Mutations in a minibinder against a Marinovum aminoglycoside phosphotransferase family protein

Target sequence: MPNEIVSGGQKTVRISGDRVTRSHHPWSLATRKLPSVCAEKQLDFVPKWLGRDQDRNEVFEYMDGEVGHDPLPHFFTSDATVCSAGKTLRQFHDAARDLVNDETLTWQFAAKQPAEVICHGDFAGYNCTFKDAKVVGVFDFDCAFPAPRLWDLSYVIYRFSLFLNFGEFGDEFGDVKNRLRRMYLFV

Starting binder sequence: MDDKELIKKIENEAEALLKQDEKDPDFGGPPQVKAFQFLIYMLKELQKFSDDDDDDIREFIEKLRKFIR

Predicted structure:
Amino acid sequence: MPNEIVSGGQKTVRISGDRVTRSHHPWSLATRKLPSVCAEKQLDFVPKWLGRDQDRNEVFEYMDGEVGHDPLPHFFTSDATVCSAGKTLRQFHDAARDLVNDETLTWQFAAKQPAEVICHGDFAGYNCTFKDAKVVGVFDFDCAFPAPRLWDLSYVIYRFSLFLNFGEFGDEFGDVKNRLRRMYLFV
Amino acid sequence: MDDKELIKKIENEAEALLKQDEKDPDFGGPPQVKAFQFLIYMLKELQKFSDDDDDDIREFIEKLRKFIR
Repeated sequence: MPNEIVSGGQKTVRISGDRVTRSHHPWSLATRKLPSVCAEKQLDFVPKWLGRDQDRNEVFEYMDGEVGHDPLPHFFTSDATVCSAGKTLRQFHDAARDLVNDETLTWQFAAKQPAEVICHGDFAGYNCTFKDAKVVGVFDFDCAFPAPRLWDLSYVIYRFSLFLNFGEFGDEFGDVKNRLRRMYLFV
Repeated sequence: MDDKELIKKIENEAEALLKQDEKDPDFGGPPQVKAFQFLIYMLKELQKFSDDDDDDIREFIEKLRKFIR
């Protein structure tokens, strides 16, 4: 069961039943669009937009699964988690690619060049839900913006390579070959 | 292009994004800077393996070529 999240780039999130309520922002039009373009590609890991509530907040579906909060769950040591994260990121980039050129959309941040895809901008365990060590949901697109694929890839590799948790898991993941192997699984 | 050239090109792209991020006050802050620095470090380590026939390293290089085109 996800809890209200206050850190990790998020402002305020309220969870009530099967819904997640987020503040409205100038870029909310863009973040509403992401579920629809993903649904057009038959992808189901992005929360559907359910409308606005009476306080004019943005309402999204609640994504089931275990959130990858710190300290990271032990399944992060598995290949399944890394492979799943890389596949999900690639699917998201491909599904939302045409939005890069949509001049009606506003994103929180100015594009980084070359603007190839819509990057998630904060693709880390605490913004994903998992079942059986695999990503089943990705949420919090407030940091999403046009940028090179490498922008997102570098962050995902950093977060899922266990670099930040080196001492915690590092005995067998501390050498270069294991770190390179985990980077490989993202592609 | 051989594997060393490919790895160097990706390293250069990461360094260019790091410079772009450092000059842009909007987004990228310390966590994204660390992510680029981490990637650059790993790519430099990968260059050191150029004389080894490690199947995982070769597969990584091939997939990276597809990723960056």

The site on this Marinovum sp. protein was largely helical, centred on target residues Leu150 to Tyr158 and Arg179 to Tyr184, with Phe109 and Lys112 in a flanking loop. The three-helix, 69-residue binder was mutated in rounds, each variant being compared with the template, the best design up to that point. All structures and effects described here are model-based predictions, untested by experiment.

In round 1, Q20M+F27Y left the predicted interaction undisturbed. Binder Met20 lay against target Lys112, replacing a hydrogen bond to the Gln113 backbone. In the binder's loop, Tyr27 gave up the contacts of Phe27 with target Phe109, Cys143, Phe145 and Trp151, suggesting that this aromatic packing was dispensable. The template was kept.

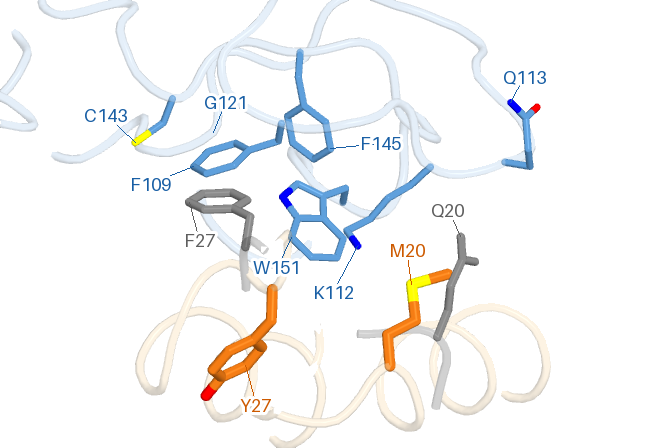
Q20M+F27Y near target Phe109, Lys112, Gln113 and Trp151, with old side chains gray, new ones orange and target residues blue. In every panel, a dashed line is a polar contact in that particular model; only those that persist from model to model count as bonds in the text.

In round 2, the D26N+Y41F variant looked like neither a better nor a worse binder in the model and was not adopted. Binder residue 26 only grazed target Phe109, charged or not, and Phe41 lost the marginal contact of Tyr41 with target Arg179. Both positions appeared peripheral.

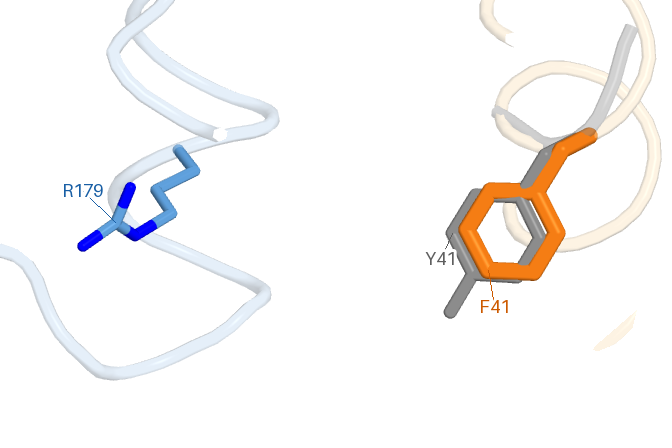
Y41F and target Arg179.

In round 3, predicted affinity fell sharply as a result of F27P+K44E, and the pair was discarded. The variant could not be placed reliably on the target. Since Tyr27 had shed its packing harmlessly, proline more plausibly acted by distorting the loop. The charge reversal at binder position 44, previously without a stable contact, may also have contributed.

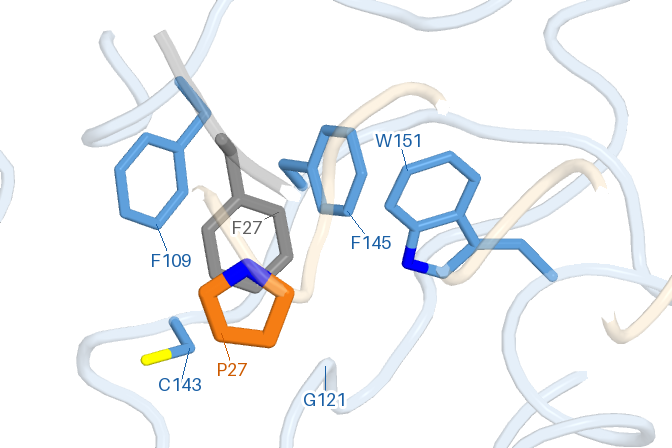
F27P laid onto the earlier design's pose, near target Phe109, Phe145 and Trp151.

In round 4, the binder with K34H+Y41Q was expected to bind about as avidly as the template, which stayed. In binder helix 2, His34 rested against target Tyr158 as Lys34 had, while Gln41 made no lasting contact. That tyrosine did not seem to require a lysine partner.

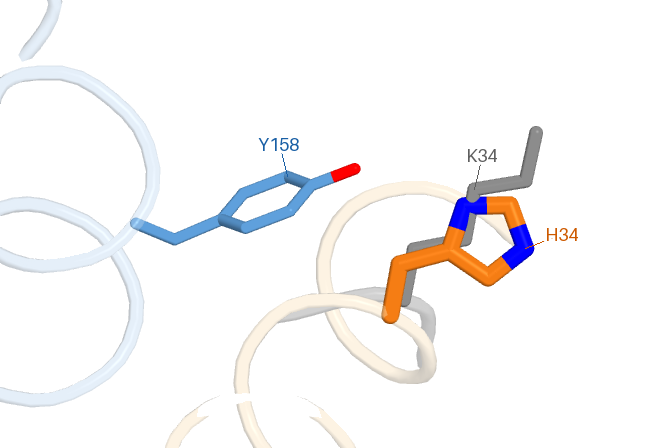
K34H and target Tyr158.

In round 5, F49L+E59T brought neither gain nor loss of predicted affinity and was set aside. Binder Leu49 still reached target Lys177 and Leu180 but not Val176, and Thr59 lost the hydrogen bond of Glu59 to target Tyr184. New contacts, including a salt bridge from binder Asp21 to target Lys112, may have compensated.

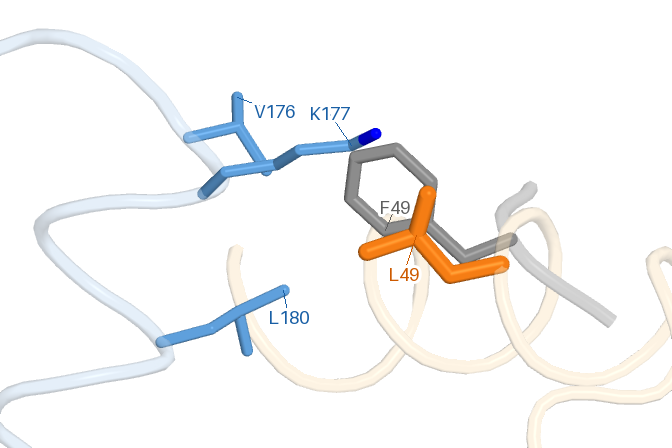
F49L beside target Val176, Lys177 and Leu180.

In round 6, the G28A+Y41V variant had a looser computed hold than the template and was rejected. Neither new residue touched the target steadily, and binder Met42 and Glu45 lost target Arg179 and Val176, respectively. The loop may need glycine's flexibility, or β-branched valine may suit helix 2 less than the phenylalanine and glutamine tolerated earlier.

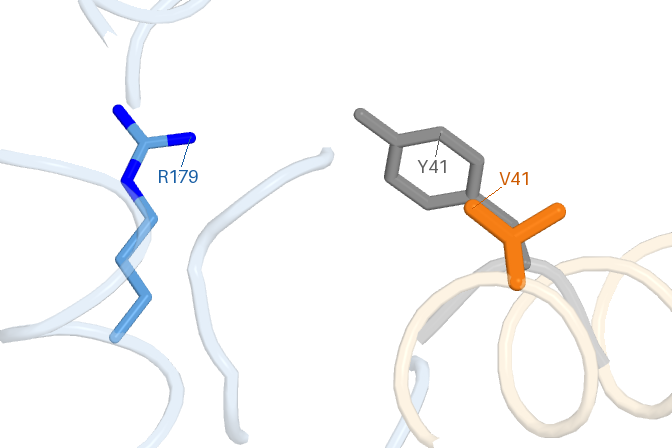
Y41V and target Arg179.

In round 7, A35F+F60Y severely undermined the predicted interaction and was dropped. No dependable bound arrangement emerged. Binder Ala35 had fitted against target Ser154, Tyr155 and Tyr158, where a phenyl ring probably lacked room. The added hydroxyl at binder position 60, facing target Met183 and Tyr184, could also have been unfavorable.

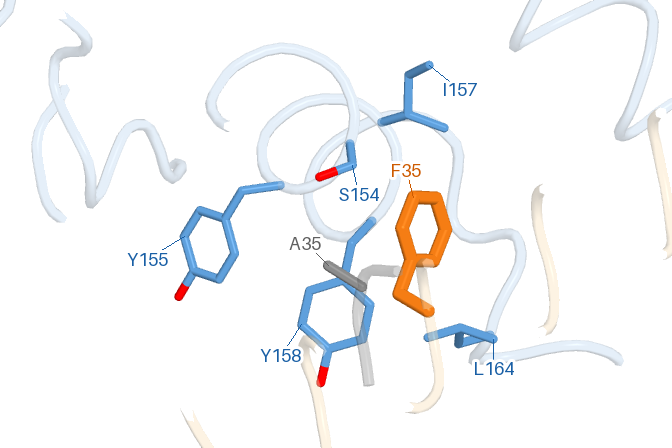
A35F among target Ser154, Tyr155 and Tyr158.

In round 8, the K23E+F67W variant looked like a better binder in the model and became the template. In binder helix 3, Trp67 kept the contacts of Phe67 with target Arg149, Leu153 and Val187 and extended to Leu89, Arg90, His93 and Phe186, while its backbone hydrogen-bonded to Arg90. The larger indole probably filled this pocket better, although an indirect effect of Glu23, which made no stable contact, was not excluded.

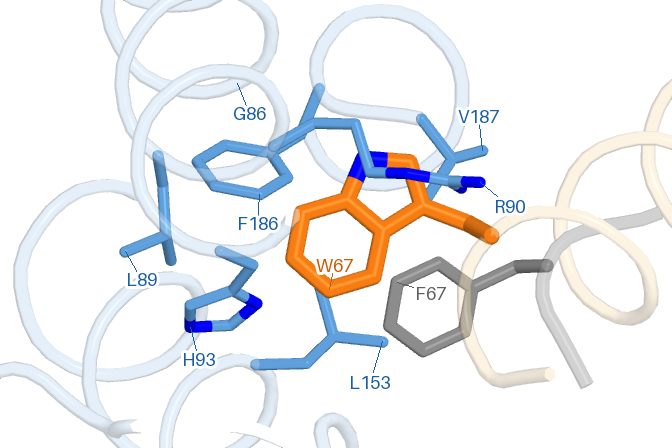
F67W among target Leu89, Arg90, His93, Leu153 and Val187.

In round 9, predicted affinity increased as a result of F36L+I68L, and both mutations were carried forward. Binder Leu68 settled against target Arg149, Leu150 and Leu153, which Ile68 had only skimmed. Binder Leu36 kept target Ser154 but released Trp151. Leucine's branching may fit the hydrophobic patch better at position 68, though the two effects were not separated.

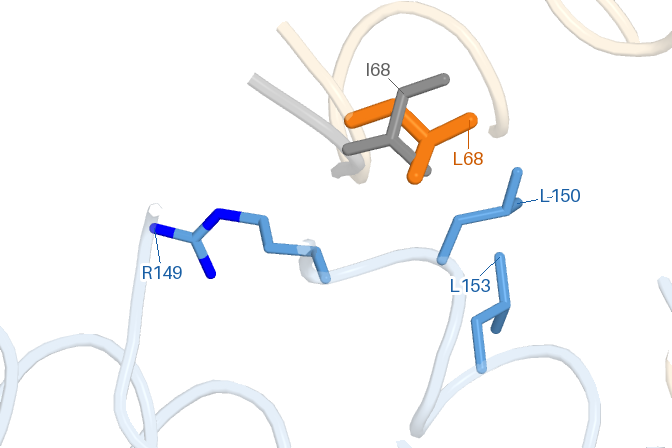
I68L beside target Arg149, Leu150 and Leu153.

In round 10, the binder with P31E+R69Q was expected to bind more avidly and replaced the template. Where binder Pro31 had made only slight contact, Glu31 lay against target Tyr155 and Tyr158 and hydrogen-bonded to the latter. Gln69 removed a positive binder charge close to target Arg97. Either the new bond or reduced repulsion could account for the gain.

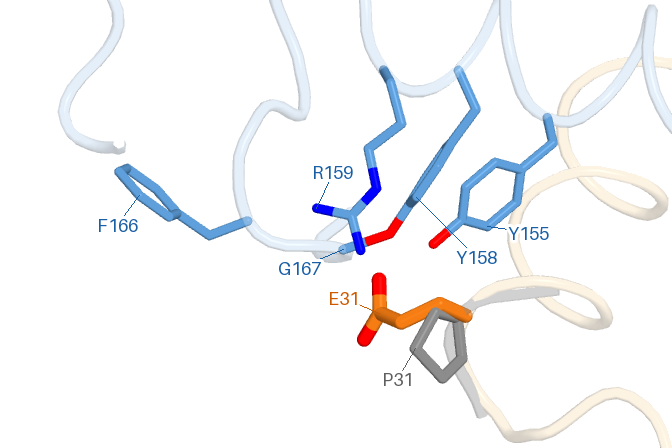
P31E near target Tyr155, Tyr158 and Arg159.

In round 11, predicted affinity was lost with L17I+L64M, so the template remained. Binder Ile17 still met target Pro148, Leu150 and Trp151, but Met64 reached Phe163 and the binder shifted. Binder Gln32 lost its hydrogen bonds to target Ser154 and the Trp151 backbone, and Ala35 left Ser154. New contacts elsewhere apparently did not offset this central disruption.

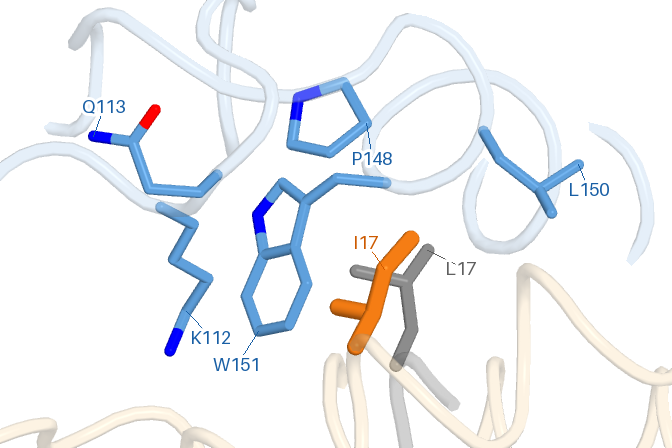
L17I near target Pro148, Leu150 and Trp151.

In round 12, the modelled hold of the L36F+Y41K variant was looser, and it was not retained. Restoring binder Phe36 recovered contact with target Trp151, but binder Glu31 no longer lay against Tyr155 and Tyr158. Lys41 made no stable contact. The bulkier ring may have displaced the start of helix 2, though the lysine could share responsibility.

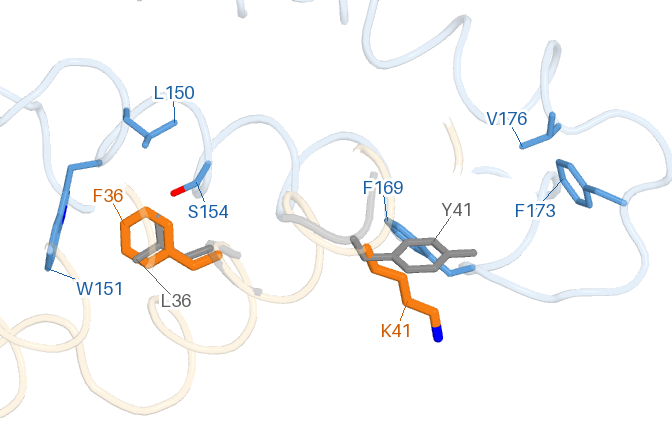
L36F+Y41K with target Trp151, Ser154 and Val176.

In round 13, E31T+A35L greatly weakened the predicted interaction and was discarded. Binder Thr31 lost the contacts of Glu31 with both target tyrosines, and Leu35 touched them but no longer Ser154. Binder Lys34 also left target Tyr158. Together with round 7, this suggested little room at position 35, although neither enlargement was tested alone.

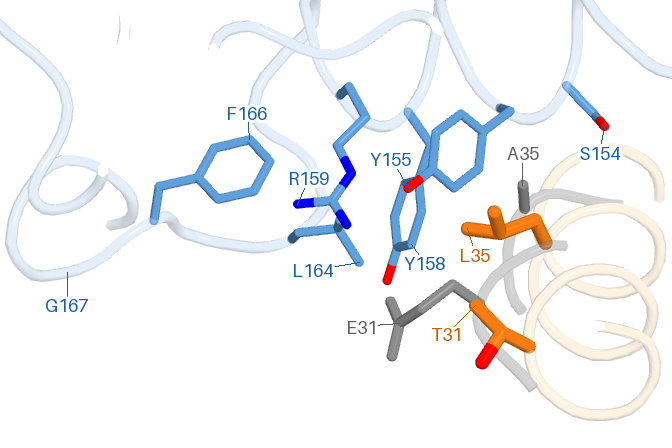
E31T+A35L near target Ser154, Tyr155 and Tyr158.

In round 14, the F27Q+F49L variant was modelled as a better binder and became the template. Binder Gln27 stayed against target Phe109 and Phe145 but left Trp151. Leu49 lost target Lys177 and only brushed Leu180, while binder Phe38 gained Arg179. F49L had been part of a neutral pair in round 5, hinting at a role for Gln27, but the contacts did not explain the improvement.

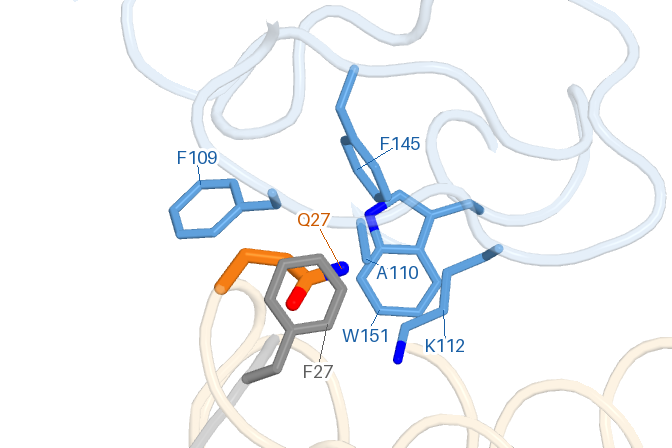
F27Q near target Phe109, Phe145 and Trp151.

In round 15, predicted affinity decreased as a result of K34E+K63L, which was rejected. Binder Glu34 hydrogen-bonded to target Tyr158, but Glu31 lost its own bond there. Binder Leu63 kept target Tyr184 yet lost Val187, as did binder Phe60. Lysine's longer chain may span that surface better.

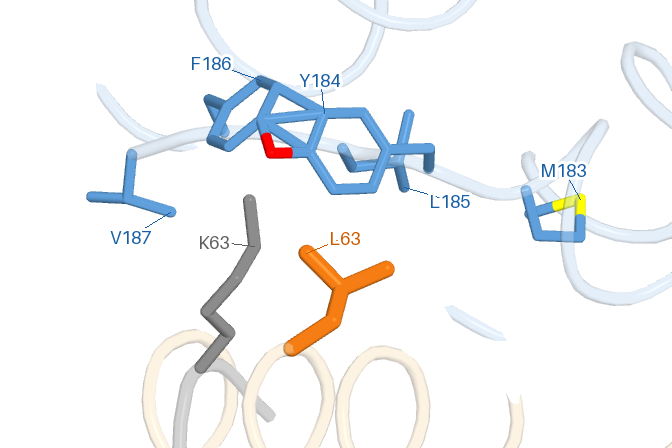
K63L near target Tyr184 and Val187.

In round 16, the binder with L39F+F60L was expected to bind as avidly as the template, which was kept. Binder Phe39 added target Leu153 and Ile157 to its neighbors Leu150, Ser154 and Met183. Leu60 lost target Val187, and binder Trp67 lost a hydrogen bond to the Gly86 backbone. Gains and losses may have cancelled.

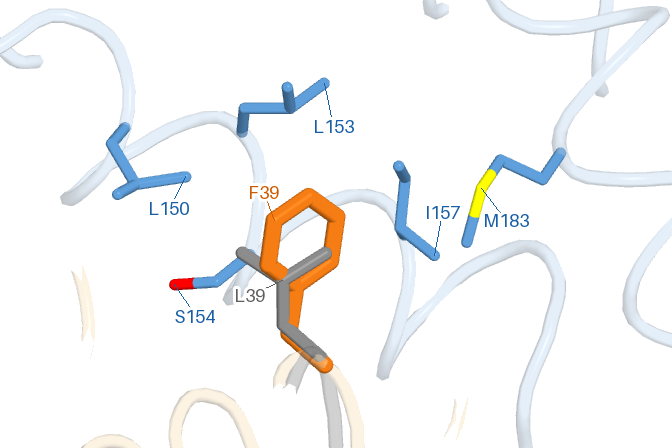
L39F among target Leu150, Leu153, Ser154, Ile157 and Met183.

In round 17, predicted affinity was neither gained nor lost with K34E+F38K, and the template was unchanged. Binder Glu34 again took over the bond to target Tyr158, while Glu31 now bonded to Tyr155. Binder Lys38 lay against target Tyr158 and Phe163, giving up Ile157 and Arg179. The tolerance of Glu34 here pointed toward K63L as the liability in round 15, unless Lys38 compensated.

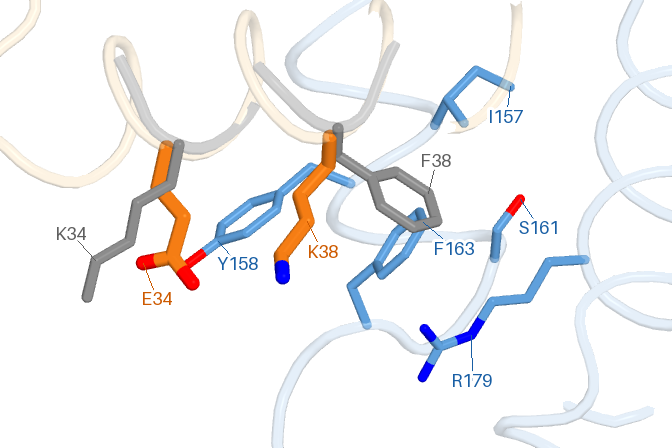
K34E+F38K near target Ile157, Tyr158, Phe163 and Arg179.

The best design came from round 14 and carried K23E+F27Q+P31E+F36L+F49L+F67W+I68L+R69Q. It was predicted to bind far better than the starting design, with a confidently modelled interface.

Final binder sequence: MDDKELIKKIENEAEALLKQDEEDPDQGGPEQVKALQFLIYMLKELQKLSDDDDDDIREFIEKLRKWLQ

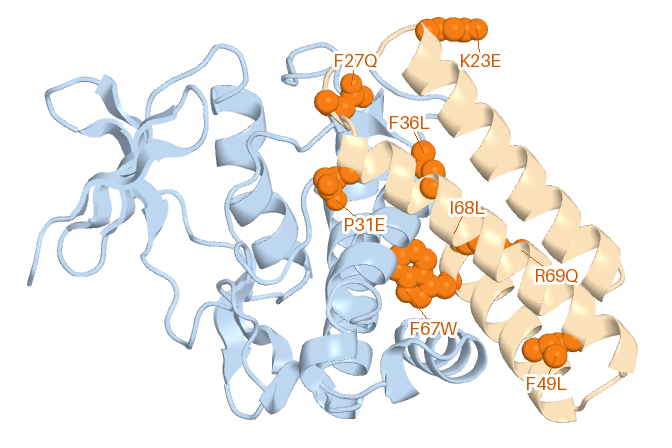
The final complex, with the target pale blue, the binder pale orange and side chains that differ from the start as orange spheres.

Overall, the predictions favored an interface carried by binder helices 2 and 3, bearing in mind that every mutation was tested in a pair. Helix 2 did best with small Ala35 against target Ser154, Gln32 hydrogen-bonded to Ser154 and the Trp151 backbone, Glu31 reaching Tyr158, and leucine at position 36. Hydrophobic residues at binder positions 39 and 60, either leucine or phenylalanine, covered target Met183. In helix 3, the model favored large Trp67 between target Leu89, His93 and Val187, Leu68 against Leu150 and Leu153, long Lys63 across Tyr184 and Val187, and uncharged Gln69 near Arg97. Binder positions 27 and 49 did not need aromatic rings, and position 34 accepted varied polar residues.

The predictions argued most strongly against pairs that enlarged binder Ala35 or put proline at position 27. They also disfavored pairs that replaced Gly28, placed valine or lysine at position 41, or shifted the binder so that Gln32 lost its central hydrogen bonds.